Engineer: The target is the molybdopterin synthase sulfur carrier subunit from Gammaproteobacteria, possibly one domain of it. The site mixes lysine, arginine and glutamate with a small greasy patch. A binder has to answer charges of both signs and still bury something oily. Here are the sequences.

Target: MAFAMTINVLFFASLKEELGLESMTLDVHDSFCNRAELLELLQNKLGRERIAPLLMENVAIAVNQTIEKADFTVQTGDEVAFLPPITGG
Starting antibody, heavy and light variable domains: VH: EVQLVQSGAEVKKPGESLKISCKGSGYTFTNSAIGWVRQMPGEGLEWLGIIYPFDSYTKYSPSFQGQVTISVDKSINTAYLHWSSLKASDTAMYFCARNPFFYLGEDKDEEDDAPWGQGTLVTVSS VL: EIQMTQSPSTLSASVGDRVTITCRASQSIYDDLAWYQQKPGKAPKLLIYKADKLQSGVPSRFSASGSGTEFTLTISGLQPDDFATYYCQQYLTLPYAFGQGTKVEIK

Computed backbone of the complex, before any changes:
């Protein structure tokens, strides 16, 4: 019997506008969820073309407001945020 | 076991409306897209369109845009293909299918991962 | 939209033969290509995904290769169960598209 974890996914700034979503609740089936697995799940749920902006290399992921540069794990209630690159000025 | 079960065969006259169904089971319905495929008698497979049940985001093949409507009822895990006015040229076998790429990358129970419906034959004749 | 062209349209072969079917995309689809087998009156069955990955439960006599615009499906040691129509499908970008099909018939 597999237990689902529920996480909150947030899309900031230009990503929110490009996706047409600010946030969503996402059920995951494993206690481990890295960047690739998260993106695959979002592709299945929302569509590859819709999430294409999230696939760019310079998009950062923060778990509970801490930017993650490597693989990470999540727990029920965690907030996982996608942050766009800072445009050079 | 992941299954897509389609509604039964239909015999209709030109001008009538029709809605055929595709019910999914064995997976979380909102986690995968449902595509529709047409096969006219003796011919190949034609992609009609796709719907993402989470928020009903839908894309059609340009050849079918405006000719059919794809929809879902999430409360009963069912996708639909709907004609408001059938033509004789709509005579075909219609399949629903779950998007195979994303399913294959995520699920540990891949032995039941060939998720096409059995097909619905639609015959439209005077 | 991306067009998929298969060759040959029909292929006659005997049990035990090695057969090769090709599929060409009108622009690069990287490795986002699937191969299907369909028998009359039945739904298509997925054989290969991501250009070269064998679906669970598919016999090892099936193999595939390719990337970009050129792809092949090979059956090594054709069996009676393999007489069917085969389709490629691109799934890089919407709208998705199938090749026109290759019917493998008994010689």
């Amino acid at each position: 019997m597999a237990f689902a974890m529920t996480i909150n996914v947030l899309f900031f700034a230009s990503l929110k506008e490009e996706l047409g979503l600010e946030s969503m609740t996402l059920d995951v089936h494993d206690s481990f969820c890295n960047r690739a697995e998260l993106l695959e799940l979002l592709q299945n749920k929302l569509g590859r073309e819709r999430i294409a902006p999230l696939l760019m290399e310079n998009v950062a992921i923060a778990v509970n407001q801490t930017i993650e540069k490597a693989d990470f794990t999540v727990q029920t209630g965690d907030e996982v945020a996608f942050l766009p690159p800072i445009t050079g000025g | 076991e992941v299954q897509l079960v389609q509604s039964g065969a239909e015999v209709k006259k030109p001008g009538e409306s029709l809605k055929i169904s595709c019910k999914g089971s064995g997976y979380t319905f909102t986690n995968s897209a449902i595509g529709w495929v047409r096969q006219m008698p003796g011919e190949g497979l034609e992609w009609l369109g796709i719907i993402y049940p989470f928020d009903s985001y839908t894309k059609y093949s340009p050849s079918f845009q405006g000719q059919v409507t794809i929809s879902v009822d999430k409360s009963i895990n069912t996708a639909y293909l709907h004609w408001s006015s059938l033509k004789a040229s709509d005579t075909a076998m219609y399949f629903c299918a779950r998007n195979p790429f994303f399913y294959l990358g995520e699920d540990k129970d891949e032995e039941d991962d060939a998720p096409w419906g059995q097909g619905t034959l639609v015959t439209v004749s005077s | 939209e991306i067009q998929m062209t298969q060759s040959p349209s029909t292929l006659s072969a005997s049990v035990g033969d090695r057969v090769t079917i090709t599929c060409r995309a009108s622009q690069s689809i990287y490795d986002d290509l699937a191969w299907y087998q369909q028998k009359p009156g039945k739904a298509p069955k997925l054989l290969i995904y991501k250009a070269d990955k064998l679906q669970s439960g598919v016999p090892s006599r099936f193999s595939a290769s390719g990337s970009g615009t050129e792809f092949t499906l090979t059956i090594s040691g054709l069996q009676p169960d393999d007489f069917a129509t085969y389709y490629c499908q691109q799934y890089l970008t919407l709208p998705y598209a199938f090749g026109q099909g290759t019917k493998v018939e008994i010689k």

Analyst: Numbering runs sequentially along each chain, not by an antibody scheme. Everything here, poses and outcomes alike, is a computed prediction; no assay stands behind it. On the target, K45, R48 and R50 carry positive charge, E40 and E49 negative, and L21, M24 and L46 supply the grease. Q43, N44 and G47 fill in between.

Engineer: The starting design is the first reference. I'm planning to introduce light L94I. L94 sits in CDR-L3, where its backbone hydrogen-bonds to the target's E49 and its side chain packs there too. What happens to binding?

Analyst: Predicted binding increases, so L94I is carried forward. I94 still packs on the target's E49, though the backbone bond is absent from this model. Light Y96 gains a hydrogen bond to the same glutamate. That new polar contact may be what helps, since the two side chains at 94 are nearly equal in size and greasiness.

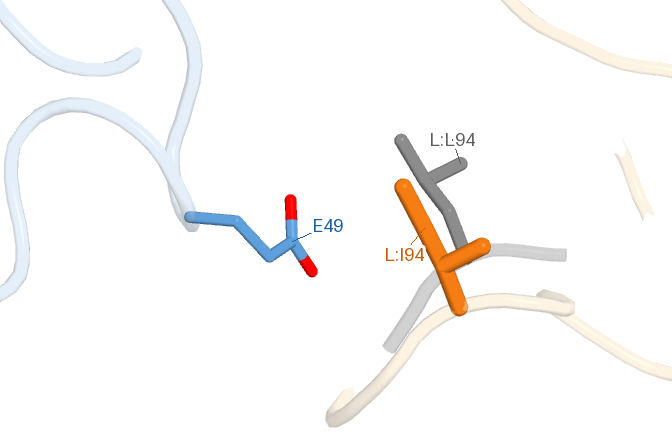
Light L94I beside the target's E49, with the old side chain in gray, the new one in orange and the target residue in blue. The close-ups each come from a single predicted structure, whose polar contacts are dashed; only those that persist from model to model count as bonds in the text.

Engineer: Weaker or stronger: the binder with heavy T30D/Y103L? T30, in CDR-H1, makes a backbone hydrogen bond to the target's K45. Y103, in CDR-H3, has no steady contact with the target.

Analyst: Neither, by prediction; the reference stays. D30 keeps the backbone bond and adds a salt bridge to the target's K45, while L103 now packs on the target's N44. The added contacts look favorable, yet they don't translate into a better ranking, and the model doesn't show why.

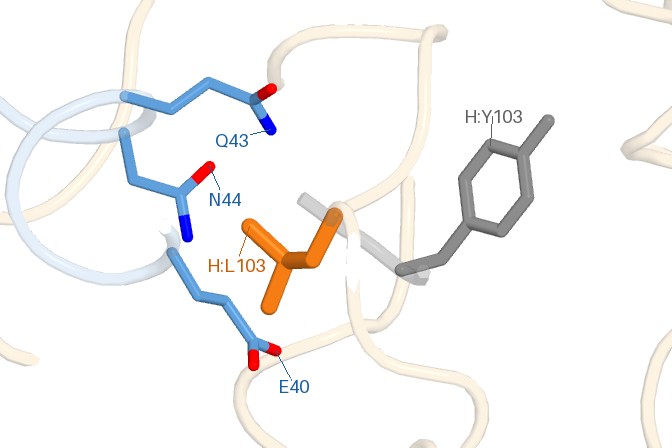
Heavy Y103L near the target's E40, Q43 and N44, with the old binder laid onto the new pose.

Engineer: Does heavy T30D by itself bring about stronger binding than the reference? The starting point is the same: T30's backbone bonded to the target's K45.

Analyst: No; predicted binding matches the reference, which is unchanged. D30 again forms its salt bridge with the target's K45 and keeps the backbone bond. Opposite charges suit each other, but a lysine exposed to water is already well solvated, so pairing it may gain little overall.

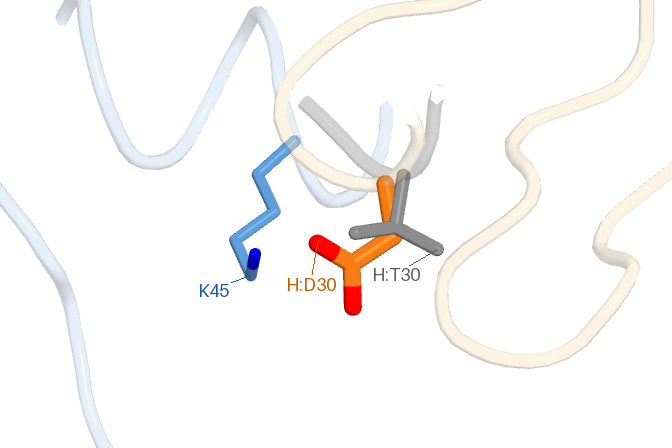
Heavy T30D facing the target's K45.

Engineer: I'm planning to introduce heavy Y57M/G105R. Y57, in CDR-H2, packs on the target's R50. G105, in CDR-H3, only grazes the target's E40. What happens to binding?

Analyst: Predicted binding decreases, and the reference stands. R105 does find partners, forming salt bridges with the target's E37 and E40. M57, however, has only slight contact with L46, G47 and R50, and heavy Y52 and light I94 lose packing on N44 and E49. Losing a flat aromatic ring over an arginine may cost more than the new charge pairs return, but the two mutations aren't separated here.

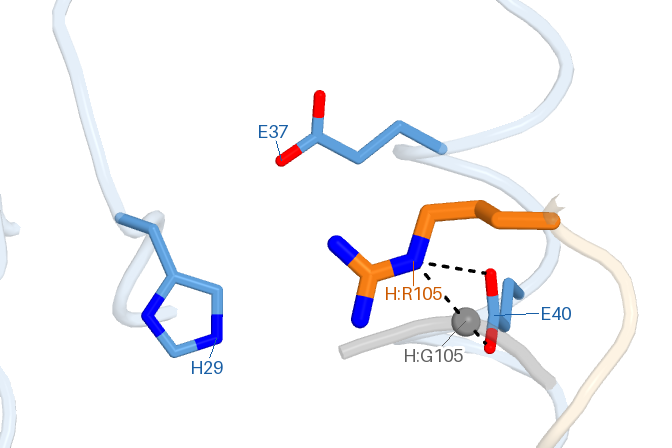
Heavy G105R near the target's H29, E37 and E40, with the old binder laid onto the new pose.

Engineer: Weaker or stronger: the binder with heavy T30Q/Y52D? T30 has its backbone bond to the target's K45. Y52, in CDR-H2, packs on the target's N44, L46 and G47.

Analyst: Much weaker, by prediction, so neither mutation is kept. The model finds no pose it can trust, which leaves no new contacts to read. Aspartate is small and charged where tyrosine offered a broad ring, a likely problem beside L46. This pair alone can't say how much Q30 contributes.

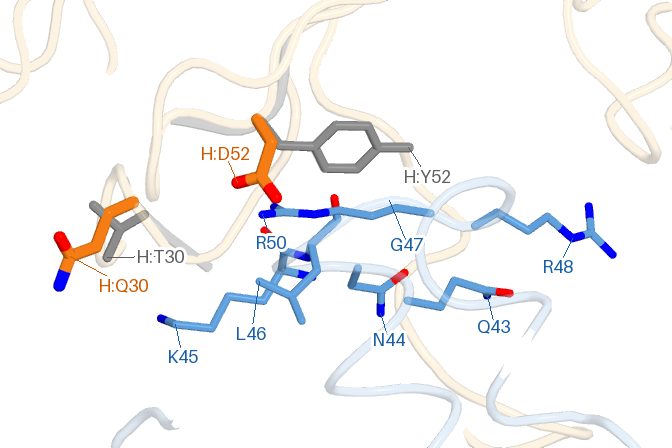
Heavy T30Q/Y52D, with the mutant laid onto the reference pose, around the target's K45, L46 and G47.

Engineer: Does heavy F54S/Y57F bring about stronger binding than the reference? Both residues are in CDR-H2. F54 packs on the target's M24, K45 and L46, and Y57 packs on R50.

Analyst: No, predicted binding weakens greatly, and the reference holds. Again there is no reliable pose, so the new contacts are unknown. S54 is too small and polar to replace phenylalanine on the target's greasy patch, which makes it the likelier culprit. Still, F57 also loses a hydroxyl, and the pair leaves its share open.

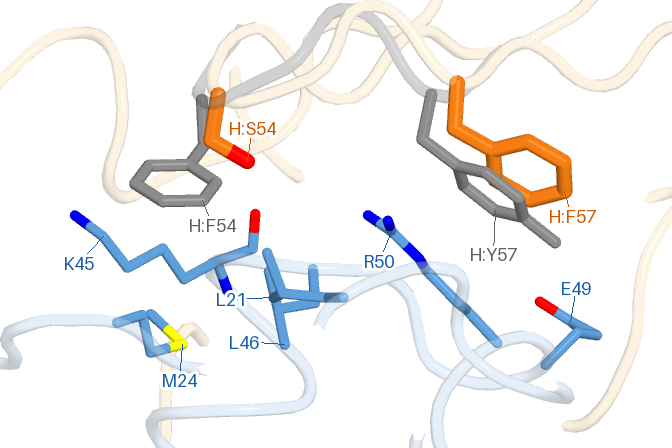
Heavy F54S/Y57F, with the mutant laid onto the reference pose, around the target's M24, L46 and R50.

Engineer: I'm planning to introduce light T93P. T93, in CDR-L3 next to I94, has only a glancing contact with the target's E49. What happens to binding?

Analyst: Predicted binding decreases; T93 stays. P93 touches the target's E49 as lightly as before, but its surroundings change. Light D32 loses its salt bridge to the target's R48, light Y91 its backbone bond to R48, and heavy Y52 its packing on N44. Light L92 gains packing on R48 and E49, and heavy F102 a backbone bond to Q43. Proline stiffens a loop, which may be what disturbs the better contacts.

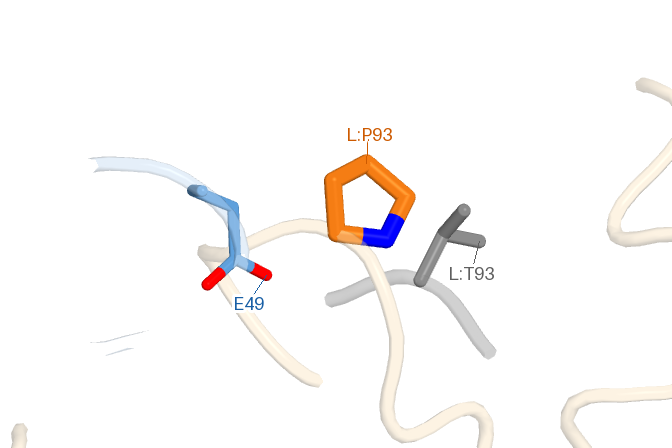
Light T93P beside the target's E49.

Engineer: Weaker or stronger: the binder with heavy A33G/Y57W? A33, in CDR-H1, lightly touches the target's N44. Y57 packs on the target's R50.

Analyst: Stronger, by prediction, and both mutations join L94I in the reference. W57 packs on the target's E49 as well as R50, while G33 touches N44 no more than alanine did. Tryptophan's larger aromatic surface is a plausible source of the gain, though A33G is never tried alone.

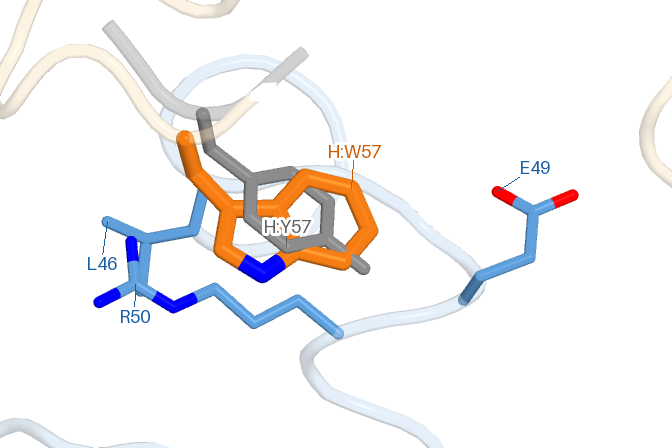
Heavy Y57W near the target's L46, E49 and R50.

Engineer: Does heavy D107Q/light L92W bring about stronger binding than the new reference? D107, in CDR-H3, has no steady contact with the target. L92, in CDR-L3, brushes the target's R48 and E49.

Analyst: No; predicted binding matches the reference, so neither is adopted. Q107 remains out of steady contact. W92 packs on the target's R48 and makes a backbone hydrogen bond to it. The extra contact brings no visible return, and the contacts alone don't explain that.

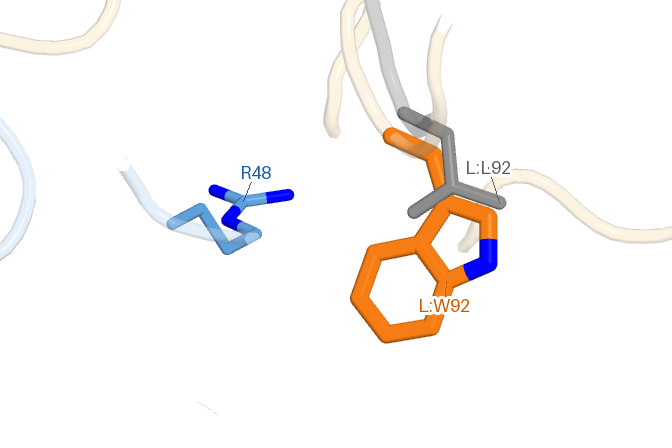
Light L92W beside the target's R48.

Engineer: I'm planning to introduce heavy F102Q. F102, in CDR-H3, packs on the target's N44. What happens to binding?

Analyst: Predicted binding stays put, and F102 remains in the reference. Q102 also packs on the target's N44. Since asparagine is itself polar, a polar side chain can plausibly stand in for the aromatic one here.

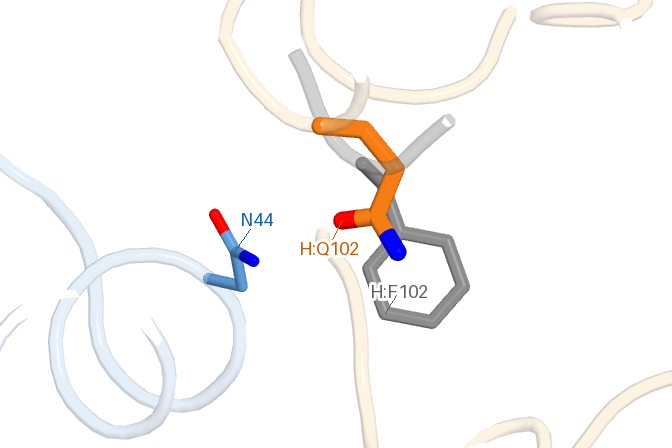
Heavy F102Q beside the target's N44.

Engineer: Weaker or stronger: the binder with heavy Y52S/D55N? Y52 packs on the target's N44, L46 and G47. D55, also in CDR-H2, forms a salt bridge with the target's R50.

Analyst: Far weaker, by prediction; the reference is untouched. No dependable pose emerges. The pair gives up tyrosine's ring and aspartate's negative charge together, and either loss could hurt. Asparagine is close to aspartate in size, but it is neutral and can't form a salt bridge with an arginine.

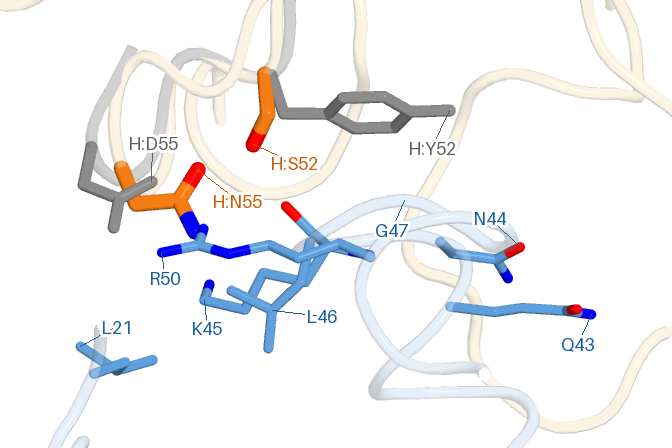
Heavy Y52S/D55N, with the mutant laid onto the reference pose, around the target's N44, L46 and R50.

Engineer: Does heavy Y52D alone bring about stronger binding than the reference? Y52 has the same packing on the target's N44, L46 and G47.

Analyst: No, predicted binding weakens severely, so Y52 stays. The pose is again unreliable. This mutant isolates the change: Y52D is enough to cause a large predicted loss without T30Q. The likely reason is the loss of a large aromatic surface, replaced by a small charged group.

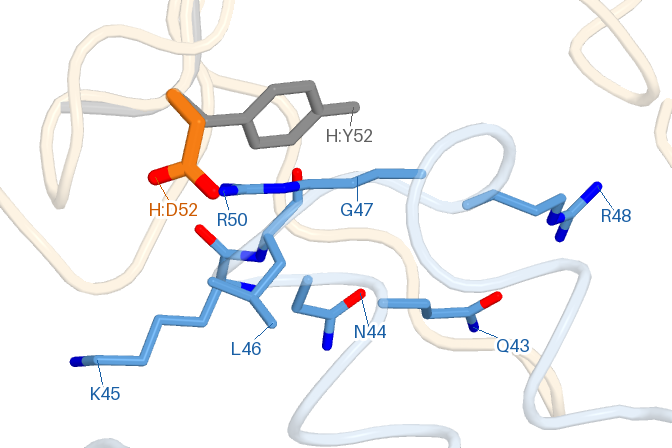
Heavy Y52D, with the mutant laid onto the reference pose, around the target's N44, L46 and G47.

Engineer: I'm planning to introduce heavy D55Q/D107A. D55 holds its salt bridge to the target's R50, and D107 has no steady contact. What happens to binding?

Analyst: Predicted binding drops sharply, and the reference keeps both aspartates. The model offers no trustworthy pose. Q55 is polar but neutral, so it can't replace the charge facing the target's R50. Because D107 doesn't contact the target, suspicion falls mainly on D55Q, though the mutations aren't tested apart.

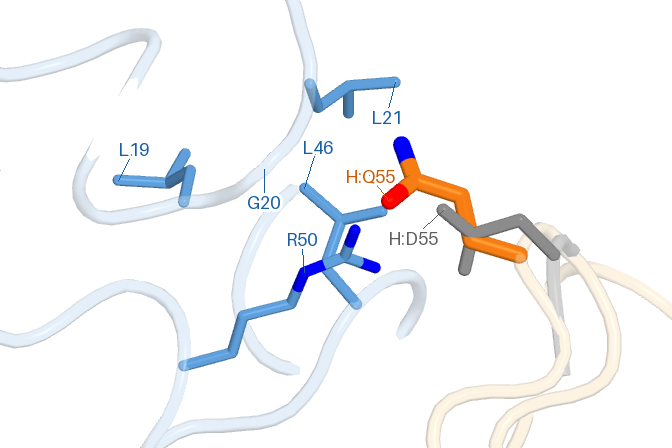
Heavy D55Q, with the mutant laid onto the reference pose, around the target's L21, L46 and R50.

Engineer: Weaker or stronger: the binder with heavy T30D/L104D? In the current reference T30 just touches the target's K45, and L104, in CDR-H3, just touches the target's E40.

Analyst: Stronger, by prediction, and both mutations enter the reference. D30 forms a salt bridge and a backbone hydrogen bond with the target's K45. D104 still only brushes E40, while heavy Y103 now packs on it. T30D alone made no difference in the earlier reference, so the gain may need L104D, or the changed background; the contacts don't settle which.

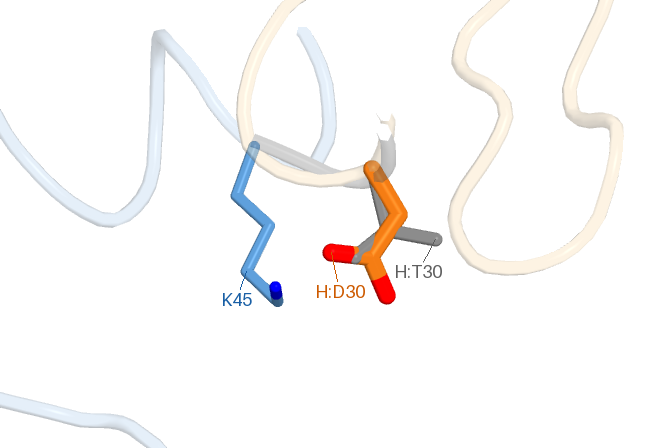
Heavy T30D facing the target's K45.

Engineer: Does heavy P100K/F101H bring about stronger binding than this reference? Both are in CDR-H3. P100 has no steady contact with the target, and F101 packs on the target's Q43 and R48.

Analyst: No; predicted binding matches the reference, which stays as it is. K100 makes no steady contact either, and H101 packs on the target's N44 instead. Histidine keeps an aromatic ring and adds polarity, which may suit these polar neighbors well enough to break even.

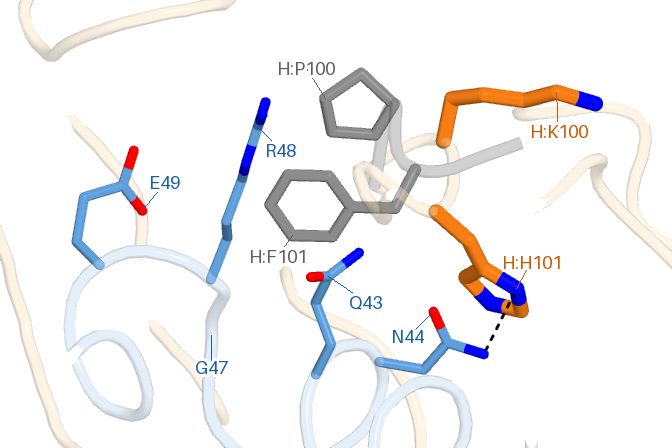
Heavy P100K/F101H near the target's Q43, N44 and R48.

Engineer: I'm planning to introduce heavy Y52R/light T93I. Y52 packs on the target's N44, L46 and G47, and T93 lightly touches E49. What happens to binding?

Analyst: Predicted binding falls steeply, and neither mutation is kept. The binder settles in a different pose. There, the R52 side chain hydrogen-bonds to the backbone of the target's E18 and E49 and packs on E49, while I93 packs on E57. Arginine is long enough to reach new partners, but it lacks the aromatic ring that covered the original patch. I93's share remains unknown.

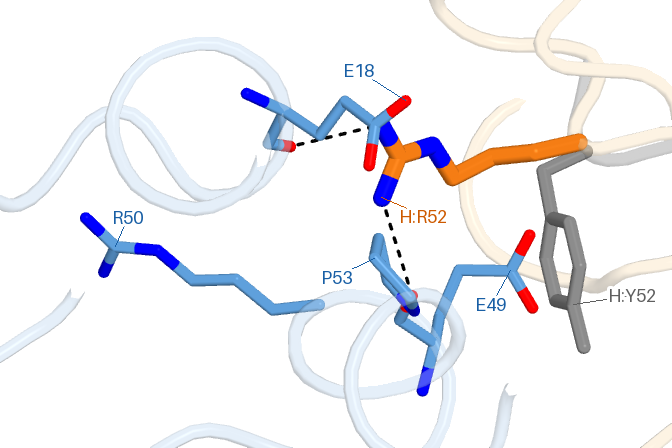
Heavy Y52R near the target's E18, E49, R50 and P53, with the old binder laid onto the new pose.

Engineer: Which design ends up best?

Analyst: The one carrying light L94I and heavy A33G/Y57W/T30D/L104D. It is predicted to bind far better than the starting antibody, with a confident modelled interface.

Final design: VH: EVQLVQSGAEVKKPGESLKISCKGSGYTFDNSGIGWVRQMPGEGLEWLGIIYPFDSWTKYSPSFQGQVTISVDKSINTAYLHWSSLKASDTAMYFCARNPFFYDGEDKDEEDDAPWGQGTLVTVSS VL: EIQMTQSPSTLSASVGDRVTITCRASQSIYDDLAWYQQKPGKAPKLLIYKADKLQSGVPSRFSASGSGTEFTLTISGLQPDDFATYYCQQYLTIPYAFGQGTKVEIK

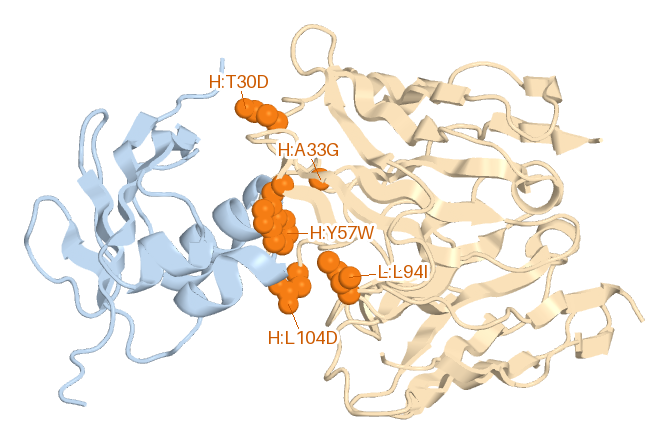
The whole final complex, with the target in pale blue, the binder in pale orange and the side chains that differ from the start as orange spheres.

Engineer: So what does this target want from a binder?

Analyst: The predictions favor a CDR-H2 that supplies both grease and charge. Heavy 52 should stay tyrosine, over the target's N44, L46 and G47: aspartate alone is ruinous, and serine and arginine fare as badly in pairs. Heavy 54 wants a large greasy side chain for L21, M24 and L46; serine there appears only in a failing pair. Heavy 55 wants a true negative charge for R50, since both neutral stand-ins sit in pairs that collapse.

At heavy 57, tryptophan over E49 and R50 looks best, though it arrives with A33G. Methionine and phenylalanine appear only in losing pairs.

Engineer: And the rest?

Analyst: Heavy D30 pairs sensibly with the target's K45, but shows a benefit only alongside L104D. In CDR-L3, isoleucine at light 94 is a clean predicted gain, and proline at 93 is best avoided. Light D32 and Y91 both engage R48; neither is mutated, but their contacts are worth protecting.

CDR-H3 is more forgiving: F102Q is neutral, as are the pairs containing Y103L, F101H and D107Q. The broader lesson is that an added contact, even a salt bridge, doesn't guarantee a better prediction. Keep the CDR-H2 anchors first, then look for gains around them.